The binder covered a largely helical surface of a Bacteroidota sensor of an ECF-type sigma factor, where hydrophobic side chains lay between acidic and polar ones. It was a 71-residue minibinder whose first helix supplied nearly all of the starting interface. All structures and changes in binding described here were computed, and none was checked by experiment.

Target sequence: MKTRIAFFIILVSSAFTAQSQDKVMLEMLKRDLKAETRAIVAEAMNVAPAKETEFWRVYSEMEVELDALIDKRAGNIQKFAENYTNLTDDVIDDLAKTYFDIEATRLKIFKKYYKRMTKIIGKKPAARFIQIMDQIQLLIDVQIAAEEPLIE

Starting binder sequence: MKSKDRFKIRLIRLMLVIVKYMKEFLKKMFKRSKDKSKKSIKEFNKRLSKLNKLEKKLRKLKREIKKEDEK

Co-folded model of the target and the binder:
């Protein structure tokens, strides 16, 4: 517990608030994650050649919408770290509301793109696509959660 | 190589990307930190070691999947 608190405080107080290099590193992380996510989807999906162009066009639109959620999450993590040593009830409530907004928006995006993919590749492949995107998100979330301290 | 093994290797690559940037952020934060006490150095080394061990395990798992599939 103390080890995670020290790591989390060091990570956010230095990385997200002070340096243009840190912003560049965050953008490079986002680009690398998107590249690996696309590679996973390409490996796991058996999209008919006639449908590939439309599939990847719609995928890119989803990618843009999900990118905005990453920015919101990074902002929420930064706010938590900035206020960690003096968490007021108002700050805690705001952190919780932002978390709920992020998760609700992700679900809306997943529902929207399930529908859009269904029209292109059918229900079973569209469901497989959503399953893959969910598994990727779970892997990312577990690794991030391992580094976040619990509210005290 | 089987498609399920290729998929597993792709997931491992995603996890390696995350570990790579966690290590880079940790190193940058420590370099900037004004606290260079023995306790802070020990904590930094402990966390970096944990990430290095995770990276090594992921790379080993990737190699094992490739070897098993070659037979």

Each candidate added substitutions to the working design, the best binder up to that point.

In terms of binding the target, L14F/F30Y/S40A was predicted to make the binder superior to the starting design. On the first helix, L14 had touched target E36 and I40. The larger phenylalanine kept those neighbours and also reached target L33, I136, L139 and I140. Binder positions 30 and 40 had no lasting target contact before or after, so better filling of this hydrophobic patch was the likeliest explanation, though L14F was not tested alone. All three substitutions entered the working design.

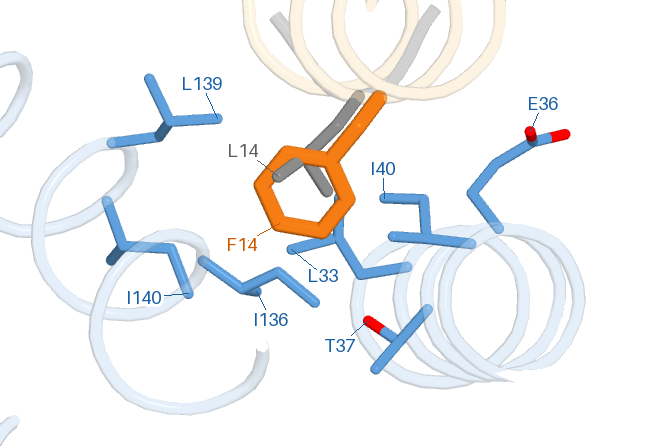
L14F among target L33, E36, I40, I136, L139 and I140, with the old side chain gray, the new one orange and target residues blue. These views use one predicted model apiece and draw its polar contacts as dashes; some don't hold up in repeat predictions, and the text doesn't count them.

R10L/K28N/K39A yielded a binder expected to grip the target about as firmly as the working design, which stayed unchanged. Leucine at position 10 lay against target A39, I40 and E43 just as arginine had, suggesting that charge mattered little there. Binder N28 lost the lysine's salt bridge to target D22 and only grazed target M25, while position 39 remained off the interface.

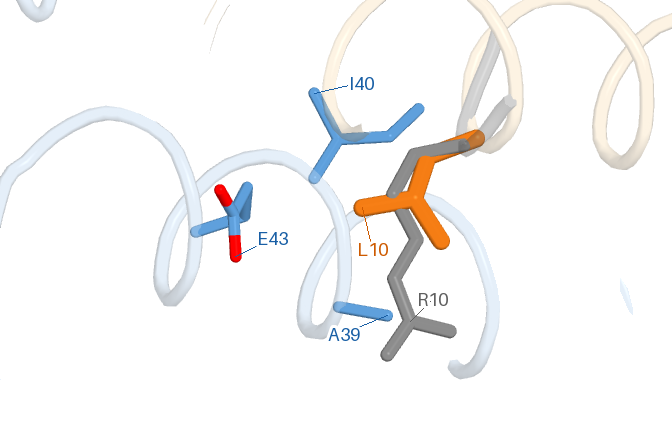
R10L beside target A39, I40 and E43.

For R6Y/K28R/R47K, the prediction was that binding deteriorated, and the candidate was dropped. Binder Y6 still touched target E43 but could not replace the arginine's salt bridge. On the second helix, K47 gave up a salt bridge to target E147 and rested near target T3. Binder R28 kept the pairing with target D22 and added a hydrogen bond to target Q21. Lost charge pairing, perhaps at position 6, may have outweighed that gain.

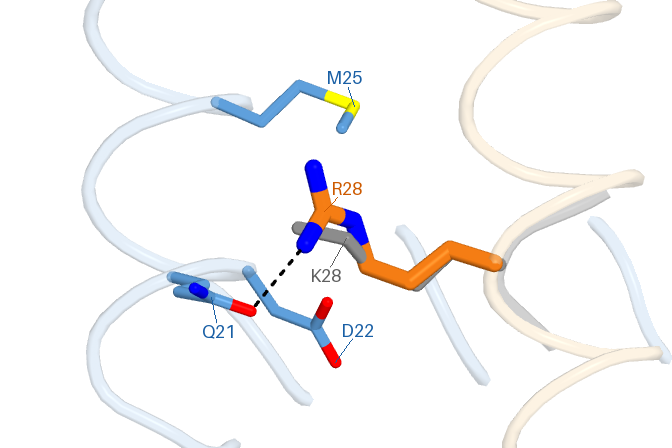
K28R beside target Q21, D22 and M25.

F7M/V17L/L26Y made the binder inferior to the working design in modelled binding and was not kept. Binder M7 still met target I40 and A44, and L17 retained the valine's contacts with target D32, L33 and E36. Binder Y26 traded target F7 for F8 and hydrogen-bonded to target E147. Elsewhere, binder Y21 and E24 lost touch with target M25. Removing the ring at position 7 may have hurt, but the contacts gave no clear explanation.

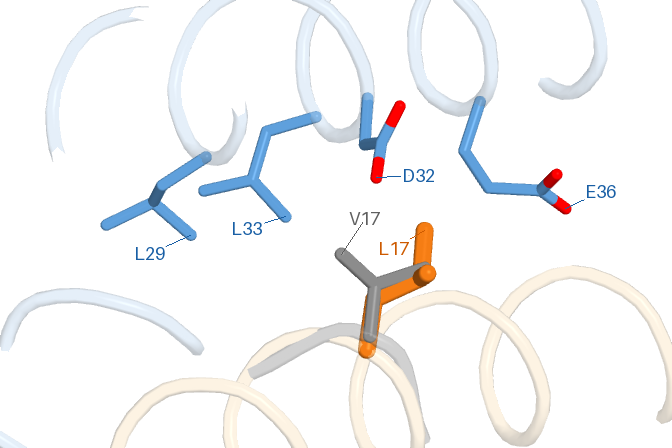
V17L beside target L29, D32, L33 and E36.

R10Q/R13D/M22R produced a binder predicted to grip the target far less firmly, and it was discarded. It could not be placed reliably on the target, so only the old contacts offered clues. Binder R13 had formed a salt bridge with target E36, which an aspartate would be expected to repel. The other substitutions altered side chains that had rested against target A39, I40 and E43 (position 10) and target Q143 and E147 (position 22).

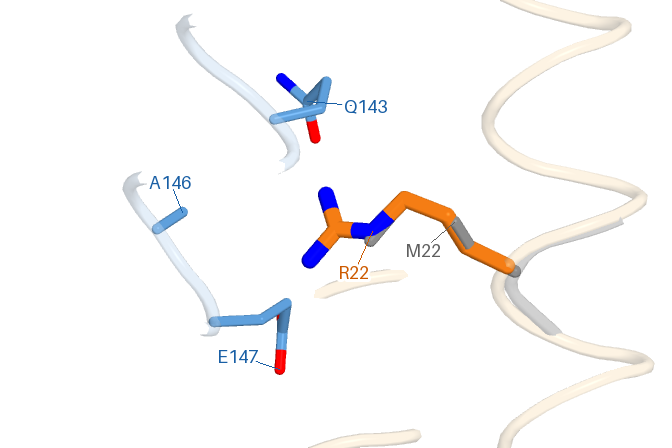
M22R, laid onto the earlier design's pose, near target Q143, A146 and E147.

The computed takeaway for I18V/F25E was that binding deteriorated. Binder I18 had reached target L33, I140 and Q143, whereas the shorter valine reached only Q143. Binder E25 stayed against target M25 but brought a negative charge close to target D22. Either thinner hydrophobic packing or charge repulsion could have been responsible, and neither substitution was retained.

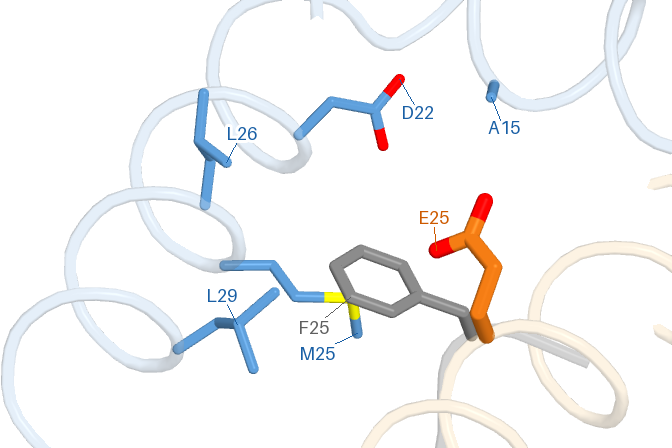
F25E among target A15, D22, M25, L26 and L29.

In predicted binding, E24A/R32N/D69A left the binder on par with the working design. Binder A24 kept little of the glutamate's contact with target M25, and N32 lost the salt bridge to target D22. Position 69 had no regular partner in either form. These polar contacts at the end of the interface therefore seemed dispensable, but with no gain the working design stood.

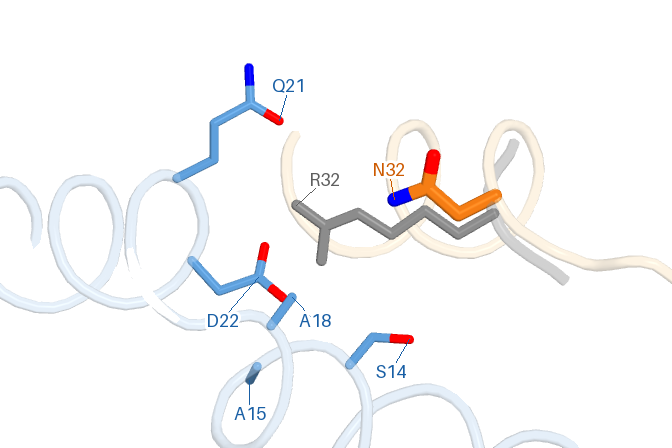
R32N near target S14, A15, A18, Q21 and D22.

M15A/Y21W/E43L gave a binder whose modelled grip was much weaker, and it was rejected. Alanine at position 15 lost the methionine's contacts with target L139 and Q143. Binder W21 still lay along target M25, M28 and L29 and hydrogen-bonded to target D32, while position 43 stayed beside target T3. A gap at position 15 or a poor fit of the bulkier ring at 21 could have caused the drop.

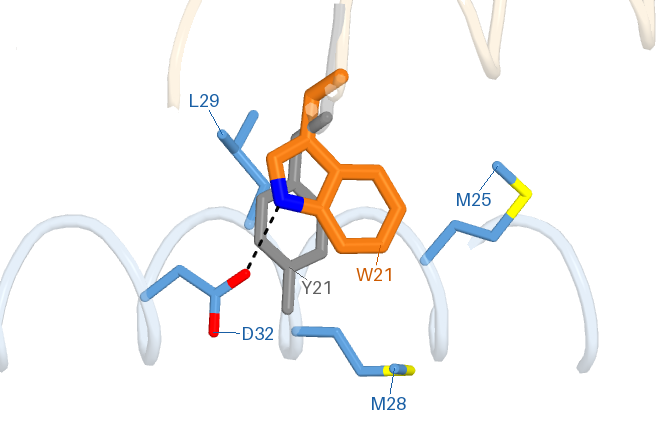
Y21W against target M25, M28, L29 and D32.

With F7Y/M15Q, binding was predicted to improve. Binder Y7 preserved the ring's contacts with target I40 and A44, added target I132 and formed a hydrogen bond to target Q135. Binder Q15 kept target L139 but let go of Q143, and binder L11 regained contact with target L139. Tyrosine plausibly suited a hydrophobic site with an amide at its rim, although its share could not be separated from the glutamine's. Both substitutions were carried forward.

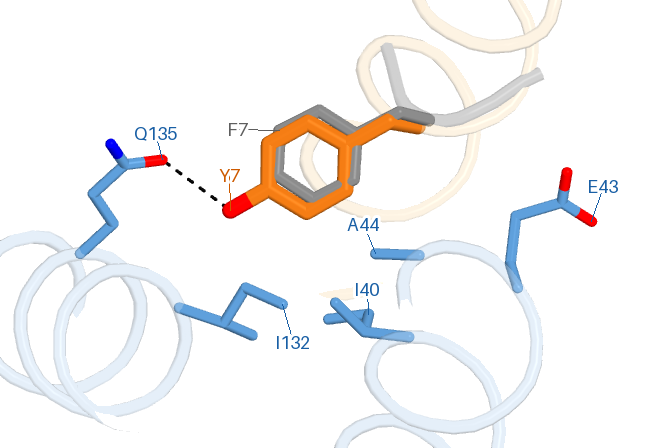
F7Y among target I40, E43, A44, I132 and Q135.

As a partner for the target, the M29N/R47V candidate was computed to be on par with the new working design and was not adopted. Binder N29 exchanged contact with target L11 for contact with target I10 and a hydrogen bond to target S14. Binder V47 lost the salt bridge to target E147 and only brushed target F7. Either that bridge contributed little or the new hydrogen bond made up for it.

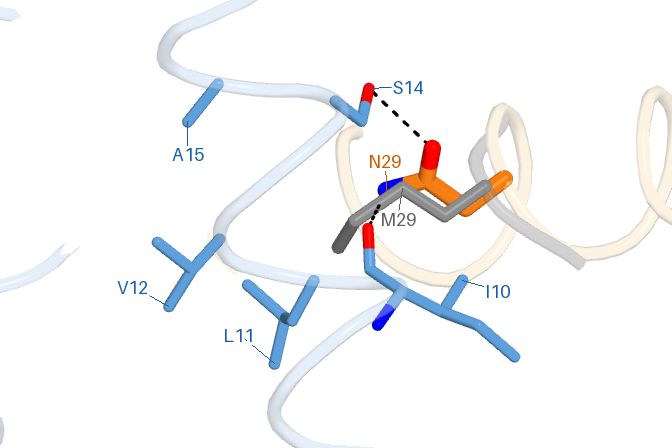
M29N beside target I10, L11, S14 and A15.

Y7W/F14M yielded a binder expected to hold the target far less firmly than the working design. Binder W7 remained against target I40 and A44 but lost target I132 and the hydrogen bond to target Q135. Binder M14 touched everything the phenylalanine had, plus target E36 and T37. The losses at position 7 offered one explanation, and a flexible chain may also have filled the patch at position 14 less well than a rigid ring. The candidate was set aside.

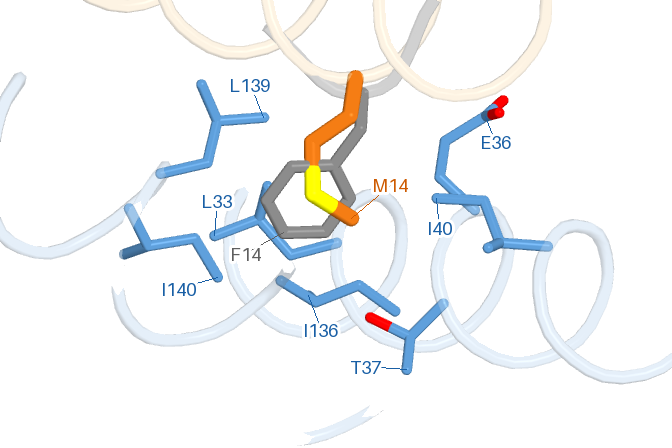
F14M among target L33, E36, T37, I40, I136, L139 and I140.

For R13N/F14I/R47K, modelled binding declined, so nothing was kept. Binder I14 retained the ring's hydrophobic neighbours, and N13 met target E36, which the arginine had by then scarcely reached. Binder K47 swapped the salt bridge with target E147 for contact with target F7. Along the first helix, binder R10, L11 and V17 lost target E43, I40 and E36, respectively. This hinted that the branched isoleucine or the adjacent asparagine had changed how the helix sat.

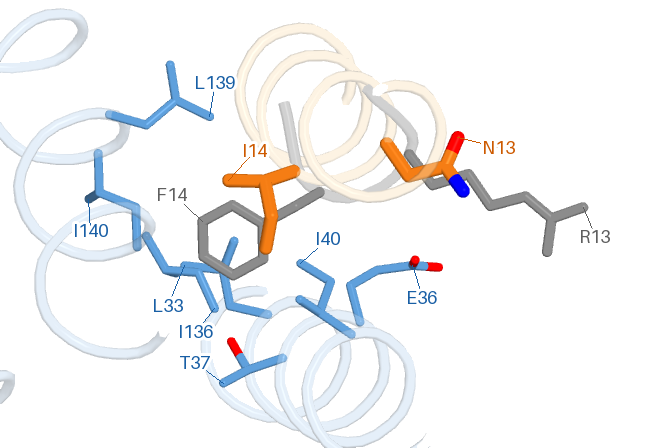
F14I and R13N near target L33, E36, I40, I136, L139 and I140.

Y21F/L26Q/R32K was predicted to make the binder inferior to the working design and was dropped. Without its hydroxyl, binder F21 lost the hydrogen bond to target D32 and its packing against target M28 and D32. Binder Q26 touched target F7, and K32 preserved the salt bridge to target D22. The missing hydroxyl was the most direct suspect, though binder M22, E24 and M29 also shed contacts.

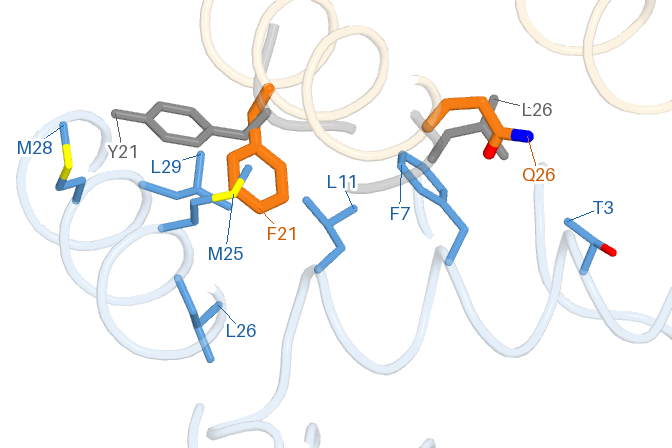
Y21F and L26Q with target F7, L11, M25, M28 and L29.

Y7F/R10Y/E43K resulted in a looser computed grip on the target, and the working design was left as it was. Binder F7 kept the tyrosine's neighbours but could not hydrogen-bond to target Q135. Binder Y10 covered the same target residues as the arginine, and K43 moved from target R4 and F7 to T3, possibly repelled by R4. The result fitted a useful role for the hydroxyl at position 7 without isolating it.

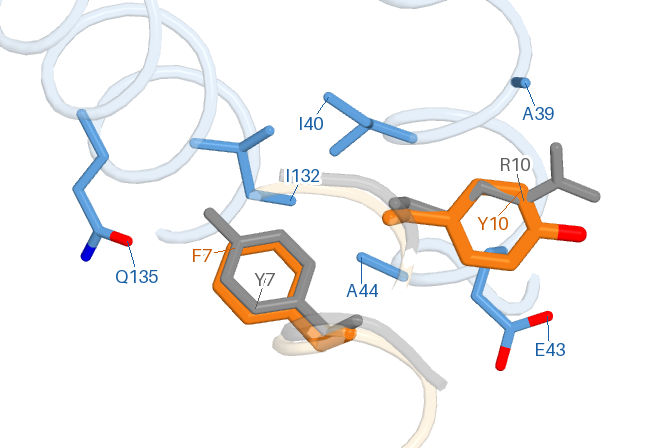
Y7F and R10Y beside target A39, I40, E43, A44, I132 and Q135.

The takeaway for F14Y/L26F was that predicted binding held steady. Binder Y14 occupied much the same patch as phenylalanine, gaining target E36 and losing target I140. Binder F26 settled against target F7, whereas the leucine had only skimmed target L11. Position 14 thus appeared to tolerate another aromatic ring, but the pair brought no advantage and was not taken up.

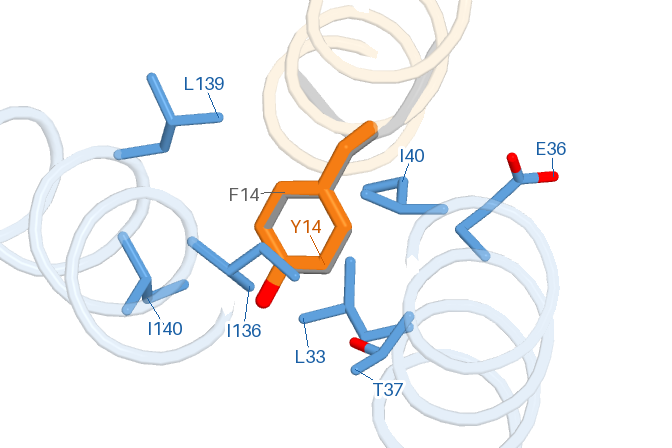
F14Y among target L33, E36, I40, I136, L139 and I140.

In terms of expected binding, K28H/E43D put the binder level with the working design, which was retained. Binder H28 kept target M25, added target Q21 and hydrogen-bonded to target D22. The shorter D43 no longer reached target R4 or F7. Binder Y21 and E24 also parted from target M25, so gains and losses either cancelled or mattered little.

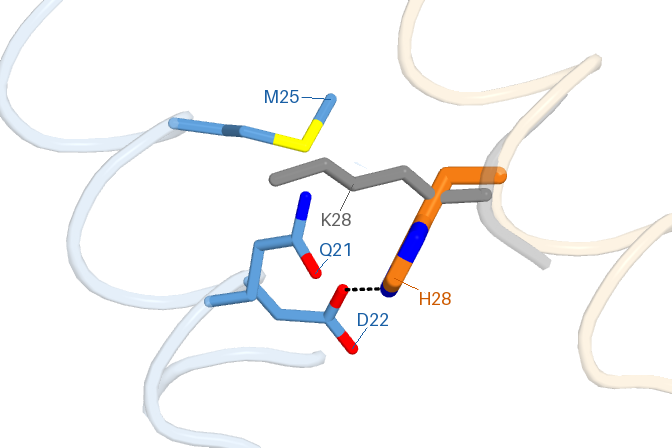
K28H beside target Q21, D22 and M25.

The best design overall was the F7Y/M15Q candidate, which carried F7Y/L14F/M15Q/F30Y/S40A relative to the start. It was predicted to bind far better than the starting design, and its interface was modelled with confidence.

Final binder sequence: MKSKDRYKIRLIRFQLVIVKYMKEFLKKMYKRSKDKSKKAIKEFNKRLSKLNKLEKKLRKLKREIKKEDEK

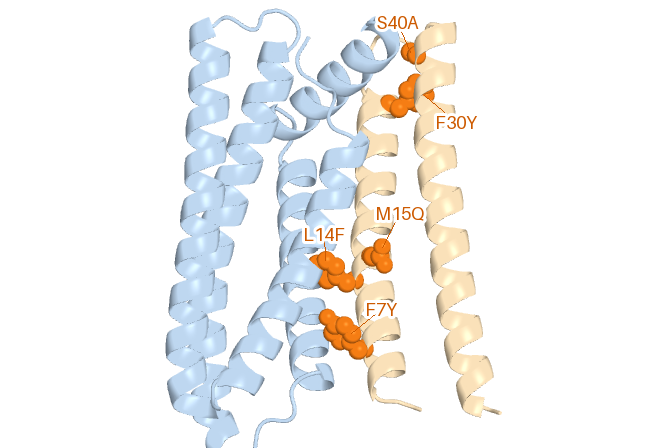
The whole final complex, with the target pale blue, the binder pale orange and the side chains that differ from the start as orange spheres.

Because substitutions always came in groups, preferences at single positions remained inferences. The predictions favored an interface carried by the binder's first helix, with phenylalanine or tyrosine at position 14 over target L33, I40, I136 and L139. On either side they favored tyrosines that combined packing with a hydrogen bond, from position 7 to target Q135 and from position 21 to target D32. They also favored keeping isoleucine at 18, a side chain at 15 long enough to reach target L139, and arginine at 6 opposite target E43. Binder positions 24, 28, 29 and 32 appeared more forgiving. The changes to avoid, on these predictions, were tryptophan or loss of the hydroxyl at 7 or 21, a non-aromatic residue at 14, smaller side chains at 15 or 18, and acidic residues at 13 or 25, near the target's own E36 and D22.